# Reading a Nanobody's Grip on a Phage Integrase

The target is a phage integrase from Enterobacterales, possibly only one domain of it; the binder is a nanobody of 120 residues. The chemical problem is a mixed surface. The target's Trp29 and Ala26 offer a greasy patch, its Lys33 and Lys40 bring positive charge, and its Asp15 and Asn11 sit nearby as acidic and polar partners. A binder has to satisfy all of them at once.

In the starting pose, the binder's Leu47, Leu52 and Ala58 pack on Trp29, its Asp35 and Asp32 pair with Lys33 and Lys40, and its Arg56 pairs with Asp15. Every structure here, and every gain, loss or tie, is a computational estimate and not a measurement. Residues are numbered sequentially along each chain, not by an antibody scheme.

Target sequence: MKLSHADMRWNELMDEYFFCRSVRVATEWSYLKVLNGFRKFVGETLLPEDIRQQHVREWKREVLKKQNRSTHTWNNKVRHMRAIFNFACSSTLLNLSENPFDGMSDRKRNVRKH

Starting binder sequence: QVQLQESGGGSVQAGGSLRLSCVASGSNIKVDAMDWYRQAPGKQRELVAGILDNGRTAYGDFVKGRFTISRDNAKNTVYLQMDSLKPEDTAVYYCAAYIYEGDTTEREYWGHGTQVTVSS

Modelled complex:
């Protein structure tokens, strides 16, 4: 299967992200799986620089409402994606002034014993 | 109901080879990622290899080129070719898959595991 332009652009971002971070392969793989799910939802032809808060809000609705997943699961997805886009914004790889995943975590129900 | 079934485990002498298979079955499923994990007694489960539906792969550091993951998307099957096996590769090997049922629901599924035993 031939890589699209979007595939190449996302791969470039992720390769640079992992090169700069020196994390274990299992951690890298976890990030790639979350990213793959996001791309399938928003459309695999979108470039990293095309992502906006509206895409993330619609994904939140999909995960929490349609898929009926937990807020813990959603917050984990946001944590992964927010880290990627923080890197992208700080490194000037993308022409983005804001991270589209900022403020997208949901309130966790806390079952803490005090 | 989605099910994962591993096969191909067994016993082999050090330096030998095994080929593991994992088949995902179910109606109207779309398989995203397929992974192999392993767990030896007293150790934590660790990633051996993973493959996305677009062919991108990852391998645990201990693999060092000895294992190859591949998939047949038409059969929803993932393979792990294990060459140059060592006694420290002895573990239960688990298939994991991330599967959409219909268009909207993605879930993580795990197989029951297959034993691999490598004797010196």
């Amino acid at each position: 299967m031939k890589l699209s332009h979007a595939d190449m652009r996302w791969n470039e971002l992720m390769d640079e992200y992992f090169f700069c971070r020196s994390v274990r392969v299992a951690t890298e793989w976890s990030y790639l799986k979350v990213l793959n799910g996001f791309r399938k939802f928003v459309g695999e032809t979108l470039l990293p620089e095309d992502i906006r808060q509206q895409h993330v809000r619609e994904w939140k609705r999909e995960v929490l409402k349609k898929q009926n997943r937990s807020t813990h699961t959603w917050n984990n997805k946001v944590r992964h994606m927010r880290a990627i886009f923080n890197f992208a914004c700080s490194s000037t790889l993308l022409n983005l002034s804001e991270n589209p995943f900022d403020g997208m975590s949901d309130r966790k129900r806390n079952v803490r014993k005090h | 109901q989605v099910q994962l079934q591993e096969s191909g485990g067994g016993s082999v002498q050090a330096g030998g080879s095994l080929r593991l298979s994992c088949v995902a079955s179910g109606s109207n499923i779309k398989v995203d990622a397929m992974d192999w994990y392993r767990q030896a007694p007293g150790k934590q489960r660790e990633l051996v290899a993973g493959i996305l539906d677009n062919g991108r792969t990852a391998y645990g550091d201990f693999v060092k080129g000895r294992f190859t993951i591949s998939r047949d998307n038409a059969k929803n099957t993932v393979y792990l070719q294990m060459d140059s096996l060592k006694p420290e590769d002895t573990a239960v090997y688990y298939c994991a898959a991330y599967i959409y049922e219909g268009d909207t629901t993605e879930r993580e599924y795990w197989g029951h595991g297959t034993q691999v035993t490598v004797s010196s």

## The third loop, beside Lys33 and Gln67

What happens to predicted binding in the Y98E + T105A mutant? It likely goes up, and both replacements enter the working design. The binder's Tyr98 hydrogen-bonds to and packs on the target's Lys33, whereas Glu98 only grazes it. Residue 105 moves the other way: Thr105 sits at the edge of Gln67, while Ala105 packs on it and makes a backbone hydrogen bond to the target's Glu62. Opposite charges at Glu98 and Lys33 may also help, but the pair of replacements cannot be separated here.

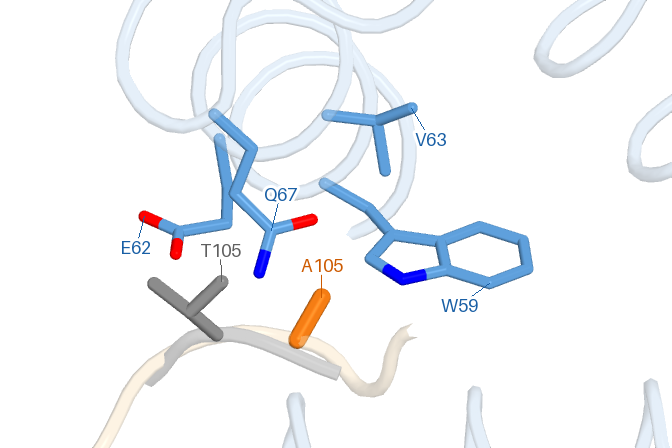
Close-up of T105A, with the old binder laid onto the new pose: old side chain gray, new one orange, and the target's Trp59, Glu62, Val63 and Gln67 blue. In every panel, a dashed line is a polar contact in that particular model; the description keeps to bonds found in a majority of the models.

Does T104G + A105T leave the binder's predicted affinity intact? Yes, it stays about the same, and the working design is unchanged. Position 104 has only marginal contact with the target before and after. Thr105 still packs on Gln67 but loses the backbone hydrogen bond to Glu62, and the binder's Glu106 loses its salt bridge with Lys77. Since these losses carry no visible cost, the contacts involved are probably worth little.

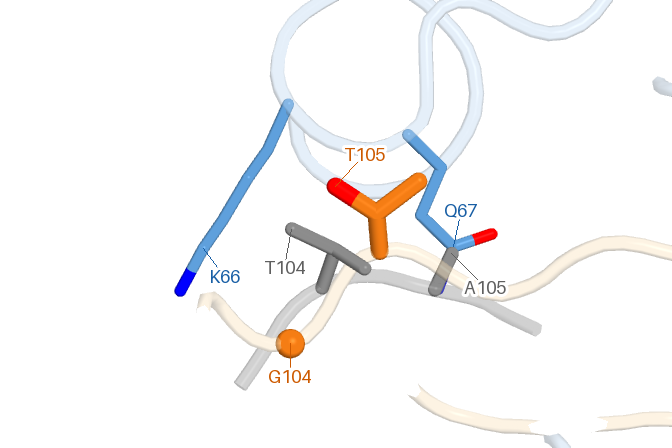
Close-up of T104G and A105T, with the old binder laid onto the new pose and the target's Lys66 and Gln67 shown.

Is Y59F + E106R predicted to be affinity-enhancing, affinity-reducing or neutral toward the integrase? Neutral, so neither replacement is kept. In the second loop, residue 59 lies at the fringe of the target's Val25 as either Tyr or Phe. In the third, Glu106 gives up a backbone hydrogen bond to Arg69 and a salt bridge with Lys77; Arg106 merely skims a largely basic and polar neighborhood that includes Lys33 and Arg69. Reversing the charge there might be expected to hurt, and the contacts do not show why it doesn't.

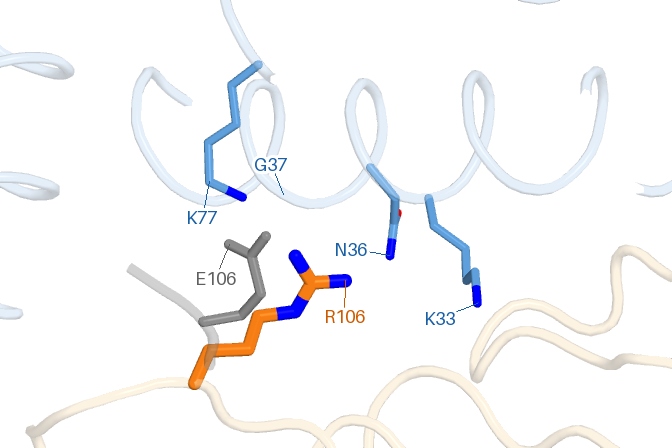
Close-up of E106R, with the target's Lys33, Asn36, Gly37 and Lys77 shown.

What happens to predicted binding in the Y59W + A105P mutant? It likely goes down, and the working design stands. Trp59 is as marginal to Val25 as Tyr59 was. Pro105 keeps the packing on Gln67 but loses the backbone hydrogen bond to Glu62. That loss alone is a weak explanation, because Thr105 lost the same bond at no predicted cost. Proline's rigidity may strain the loop, though the bulkier Trp59 could equally be responsible.

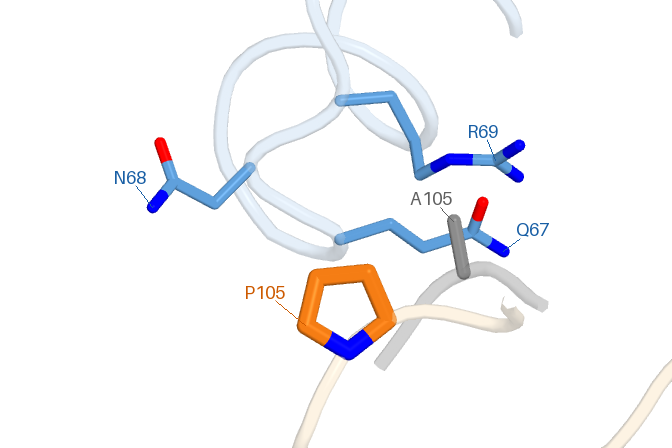
Close-up of A105P, with the old binder laid onto the new pose and the target's Gln67, Asn68 and Arg69 shown.

## The first loop, facing Lys40

Does K30R + E108D leave the predicted affinity intact? No, affinity actually increases, and both replacements are carried forward. The contacts do not explain it. Lys30 has no steady partner on the target, and Arg30 comes close to Lys40, a like charge that should be mildly unfavorable. At the end of the third loop, Glu108 grazes Lys33 while Asp108 grazes Arg69. The binder's Asp32 even loses its hydrogen bond to Asn36. The gain belongs to the pair, without a clear cause.

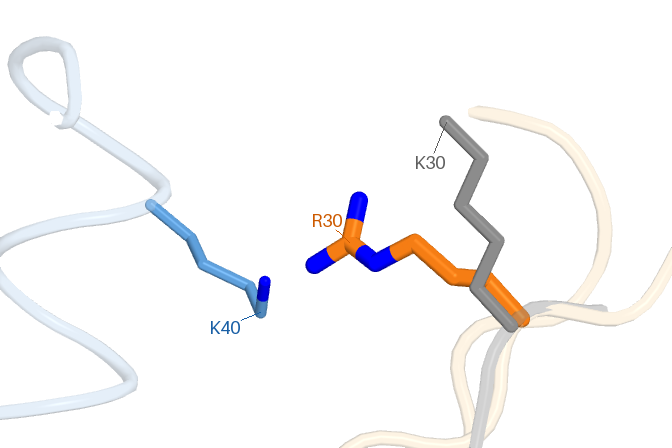
Close-up of K30R, with the target's Lys40 shown.

Is R30N + Y100F predicted to be affinity-enhancing, affinity-reducing or neutral? Affinity-reducing, so the working design keeps Arg30 and Tyr100. Asn30 removes the like charge near Lys40, yet this relief brings no net benefit. In the third loop, Tyr100 touches the edge of Gln67, and Phe100 has no steady contact at all. Losing a polar hydroxyl beside a polar residue may contribute, but the two replacements are not separated.

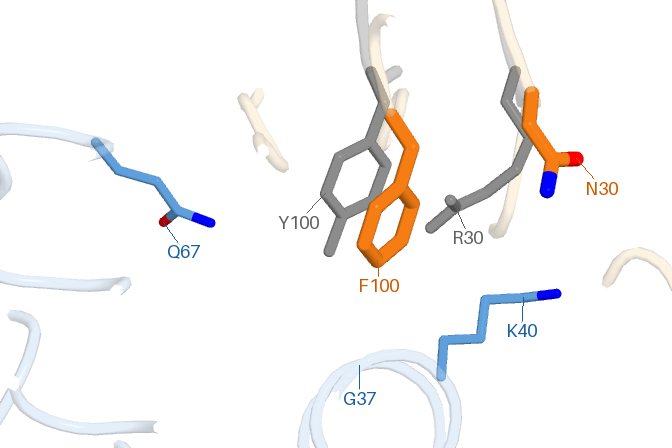
Close-up of R30N and Y100F, with the target's Gly37, Lys40 and Gln67 shown.

What happens to predicted binding in the D32E + L52V mutant? It likely goes down, and by a large margin; neither replacement is kept. On paper Glu32 does well: where Asp32 only packs on Lys40, it adds a salt bridge to that lysine and a hydrogen bond to Asn36. In the second loop, Leu52 packs on both Trp29 and Asn36, while the smaller Val52 reaches only Trp29. The lost bulk is a plausible culprit, although a cost from the longer acid at 32 cannot be excluded.

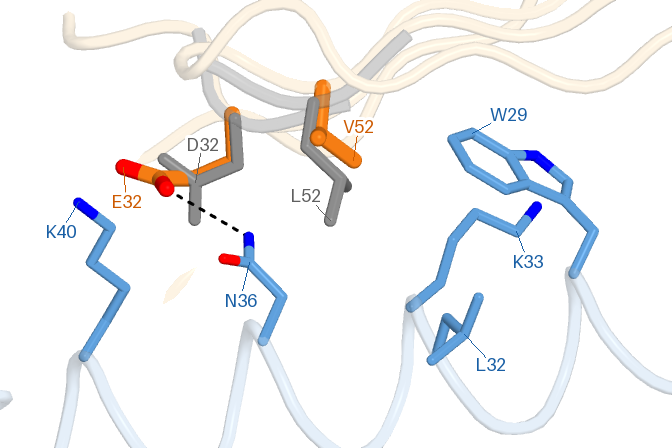
Close-up of D32E and L52V, with the target's Trp29, Leu32, Lys33, Asn36 and Lys40 shown.

## From Lys33 to the edge of the second loop

Does E98I leave the predicted affinity intact? Yes, it is about the same, and Glu98 remains. In the current working design Glu98 packs on the target's Lys33, and Ile98 packs there too. Elsewhere Asp32 regains a hydrogen bond to Asn36, while Ala105 loses its packing on Gln67. An acid and a greasy side chain fare alike, which suggests that charge at this position matters little.

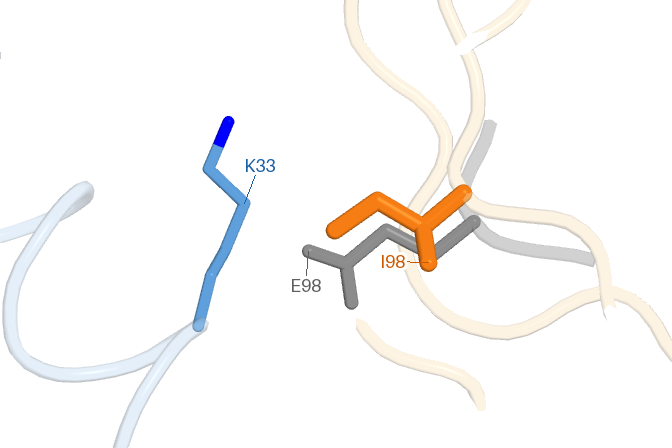
Close-up of E98I, with the target's Lys33 shown.

Is I51Y predicted to be affinity-enhancing, affinity-reducing or neutral? Neutral, and Ile51 stays. This second-loop residue only brushes Trp29, and the larger aromatic Tyr51 does no more. Its neighbors gain a little: Leu52 packs on the target's Leu32, and Asp53 hydrogen-bonds to Asn36. None of this shows up as stronger predicted binding, perhaps because residue 51 itself is so peripheral.

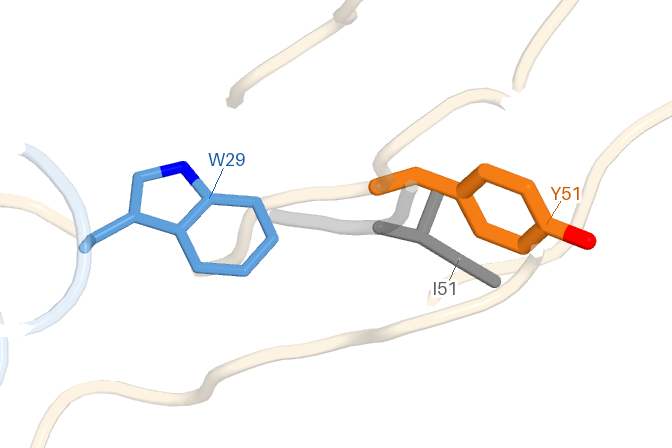
Close-up of I51Y, with the target's Trp29 shown.

What happens to predicted binding in the N54K mutant? It likely goes up, and Lys54 joins the working design. Asn54, in the second loop, has no steady contact with the target. Lys54 packs on Met1 and Asp7 and forms salt bridges with Asp7 and Glu44, at the price of a like charge near Arg39. As this is a single replacement, the predicted gain is its own, and the likely reason is a positive charge placed between two acids.

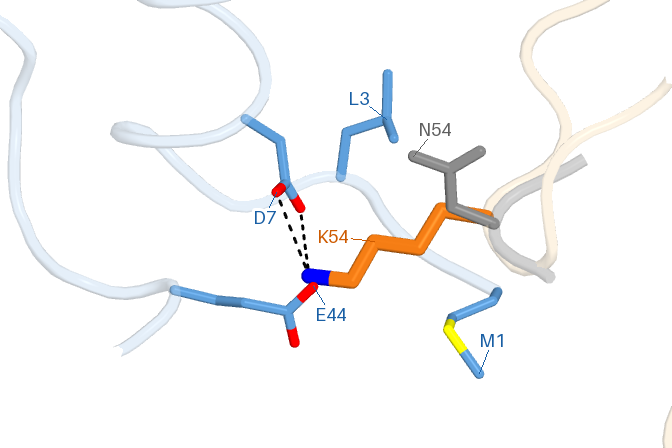
Close-up of N54K, with the target's Met1, Leu3, Asp7 and Glu44 shown.

## The second loop over Trp29 and Asp15

Does R56N leave the predicted affinity intact? No, affinity drops, and Arg56 is retained. Arg56 hydrogen-bonds to the target's Asn11, forms a salt bridge with Asp15 and packs on Leu32. Asn56 loses all three and just grazes Trp29. New salt bridges from Asp32 to Lys40 and from Glu106 to Arg69 do not make up the difference. The shorter, uncharged side chain probably cannot replace the pairing with Asp15.

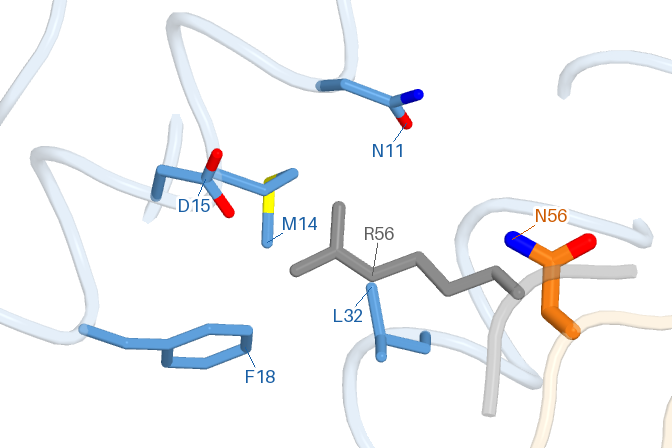
Close-up of R56N, with the target's Asn11, Met14, Asp15, Phe18 and Leu32 shown.

Is A58K + E106Q predicted to be affinity-enhancing, affinity-reducing or neutral? Neutral, so the working design does not change. Ala58 packs on Trp29 alone. Lys58 packs on Phe18, Val25, Glu28, Trp29 and Leu32, and adds a salt bridge with Glu28. Gln106, meanwhile, loses the backbone hydrogen bond to Arg69. So much new contact without a predicted gain is a caution against counting contacts; pinning down a flexible lysine may cost what it earns.

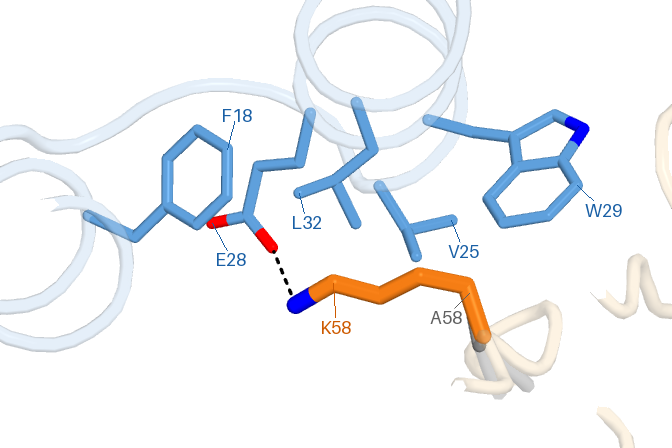
Close-up of A58K, with the target's Phe18, Val25, Glu28, Trp29 and Leu32 shown.

What happens to predicted binding in the L52E mutant? It likely goes down, again by a large margin, and Leu52 stays. Leu52 packs on Trp29 and Asn36. Glu52 still packs on Trp29 and hydrogen-bonds to Asn36, and Asp32 gains a salt bridge with Lys40, so the contacts look respectable. The probable trouble is polarity: a charged side chain now occupies a greasy spot against an aromatic ring.

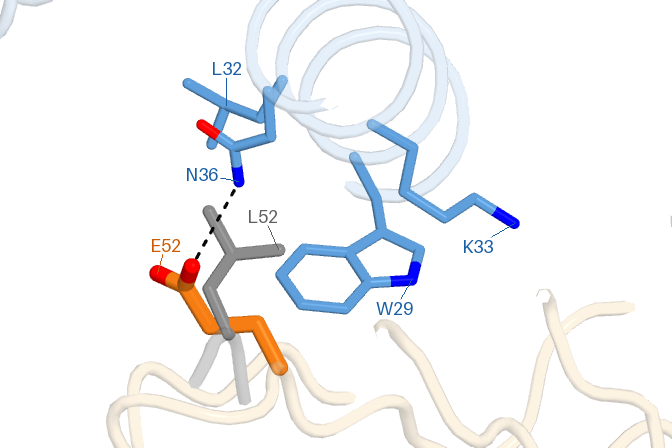
Close-up of L52E, with the target's Trp29, Leu32, Lys33 and Asn36 shown.

Does E106Q, now on its own, leave the predicted affinity intact? Yes, it is about the same, and Glu106 remains. The backbone hydrogen bond to the target's Arg69 survives, and the Gln106 side chain adds another to the same residue. Glutamine is close to glutamate in size, and its missing charge seems to matter little here.

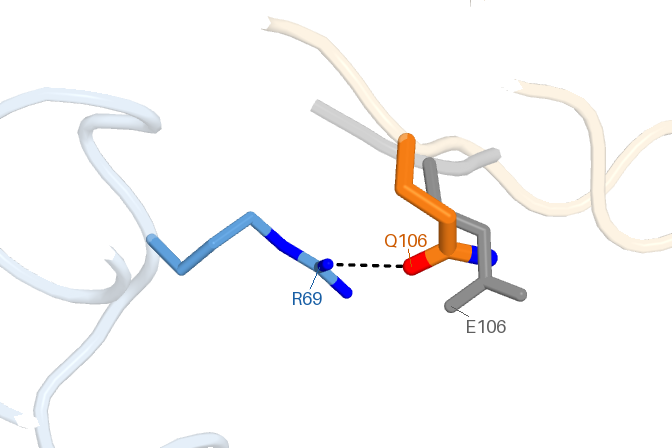
Close-up of E106Q, with the target's Arg69 shown.

Is R30E + R56S predicted to be affinity-enhancing, affinity-reducing or neutral? Affinity-reducing, and strongly so; both arginines stay. Glu30 turns a like charge near Lys40 into a salt bridge, and Asp32 also forms one with Lys40. Ser56, however, gives up the links to Asn11, Asp15 and Leu32 and only grazes Trp29. As with Asn56, a short uncharged side chain probably cannot do arginine's work, though how much of the loss comes from Glu30 is unresolved.

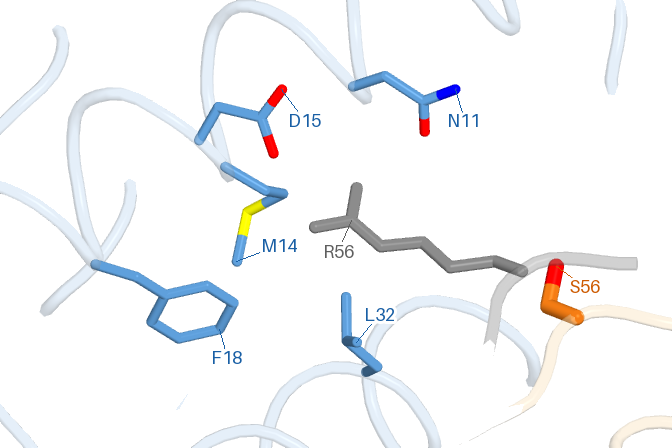
Close-up of R56S, with the target's Asn11, Met14, Asp15, Phe18 and Leu32 shown.

What happens to predicted binding in the D53Y + Y59W mutant? It likely goes down, and the working design is kept. Asp53 has a salt bridge with Lys40, despite a like charge near Glu44. Tyr53 packs on Met1 instead. Trp59 stays marginal to Val25, Arg56 gains a hydrogen bond to the backbone of Asn11, and Leu47 loses its packing on Ala26. Losing the charge pair with Lys40 is a likely factor, but Trp59 may share the blame.

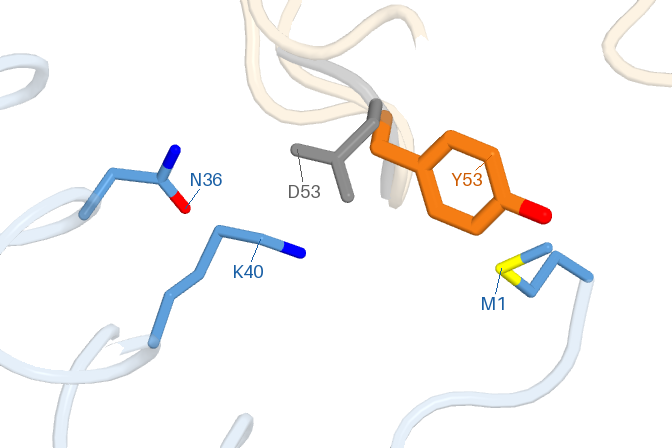
Close-up of D53Y, with the target's Met1, Asn36 and Lys40 shown.

## The whole interface

The best design overall is therefore the one that carries Y98E, T105A, K30R, E108D and N54K. It is predicted to bind far better than the start.

Final binder sequence: QVQLQESGGGSVQAGGSLRLSCVASGSNIRVDAMDWYRQAPGKQRELVAGILDKGRTAYGDFVKGRFTISRDNAKNTVYLQMDSLKPEDTAVYYCAAEIYEGDTAERDYWGHGTQVTVSS

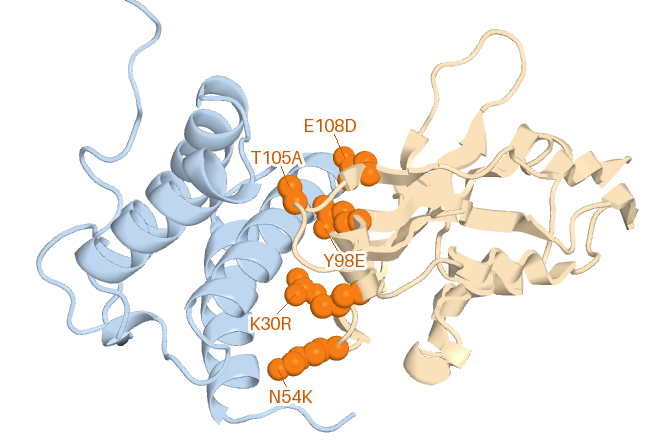
The whole final complex, with the target pale blue, the binder pale orange, and the side chains that differ from the start as orange spheres.

## What this target wants from a binder

The predictions favor a greasy center ringed by well-placed charges. At position 52, facing Trp29 and Asn36, they favor leucine: glutamate alone costs a great deal, and valine appears in a mutant that fares just as badly. At 56, they favor a long, positive side chain that reaches Asp15, Asn11 and Leu32; asparagine alone is worse, and serine is part of a large loss. At 54, lysine suits the acidic pair Asp7 and Glu44, the clearest single gain.

An acid at 53 seems useful opposite Lys40, and arginine at 30 seems worth keeping, though both lessons rest on paired replacements and the second lacks a contact-based reason. Positions 51, 98 and 106 look tolerant. At 105, alanine and threonine both seem acceptable, while proline is doubtful, as is tryptophan at 59; each appears only in combination.

What to avoid is shrinking or charging the side chain at 52, shortening the one at 56, and trusting added contacts by themselves. Several mutants gain salt bridges or packing and are still predicted to bind no better, or worse.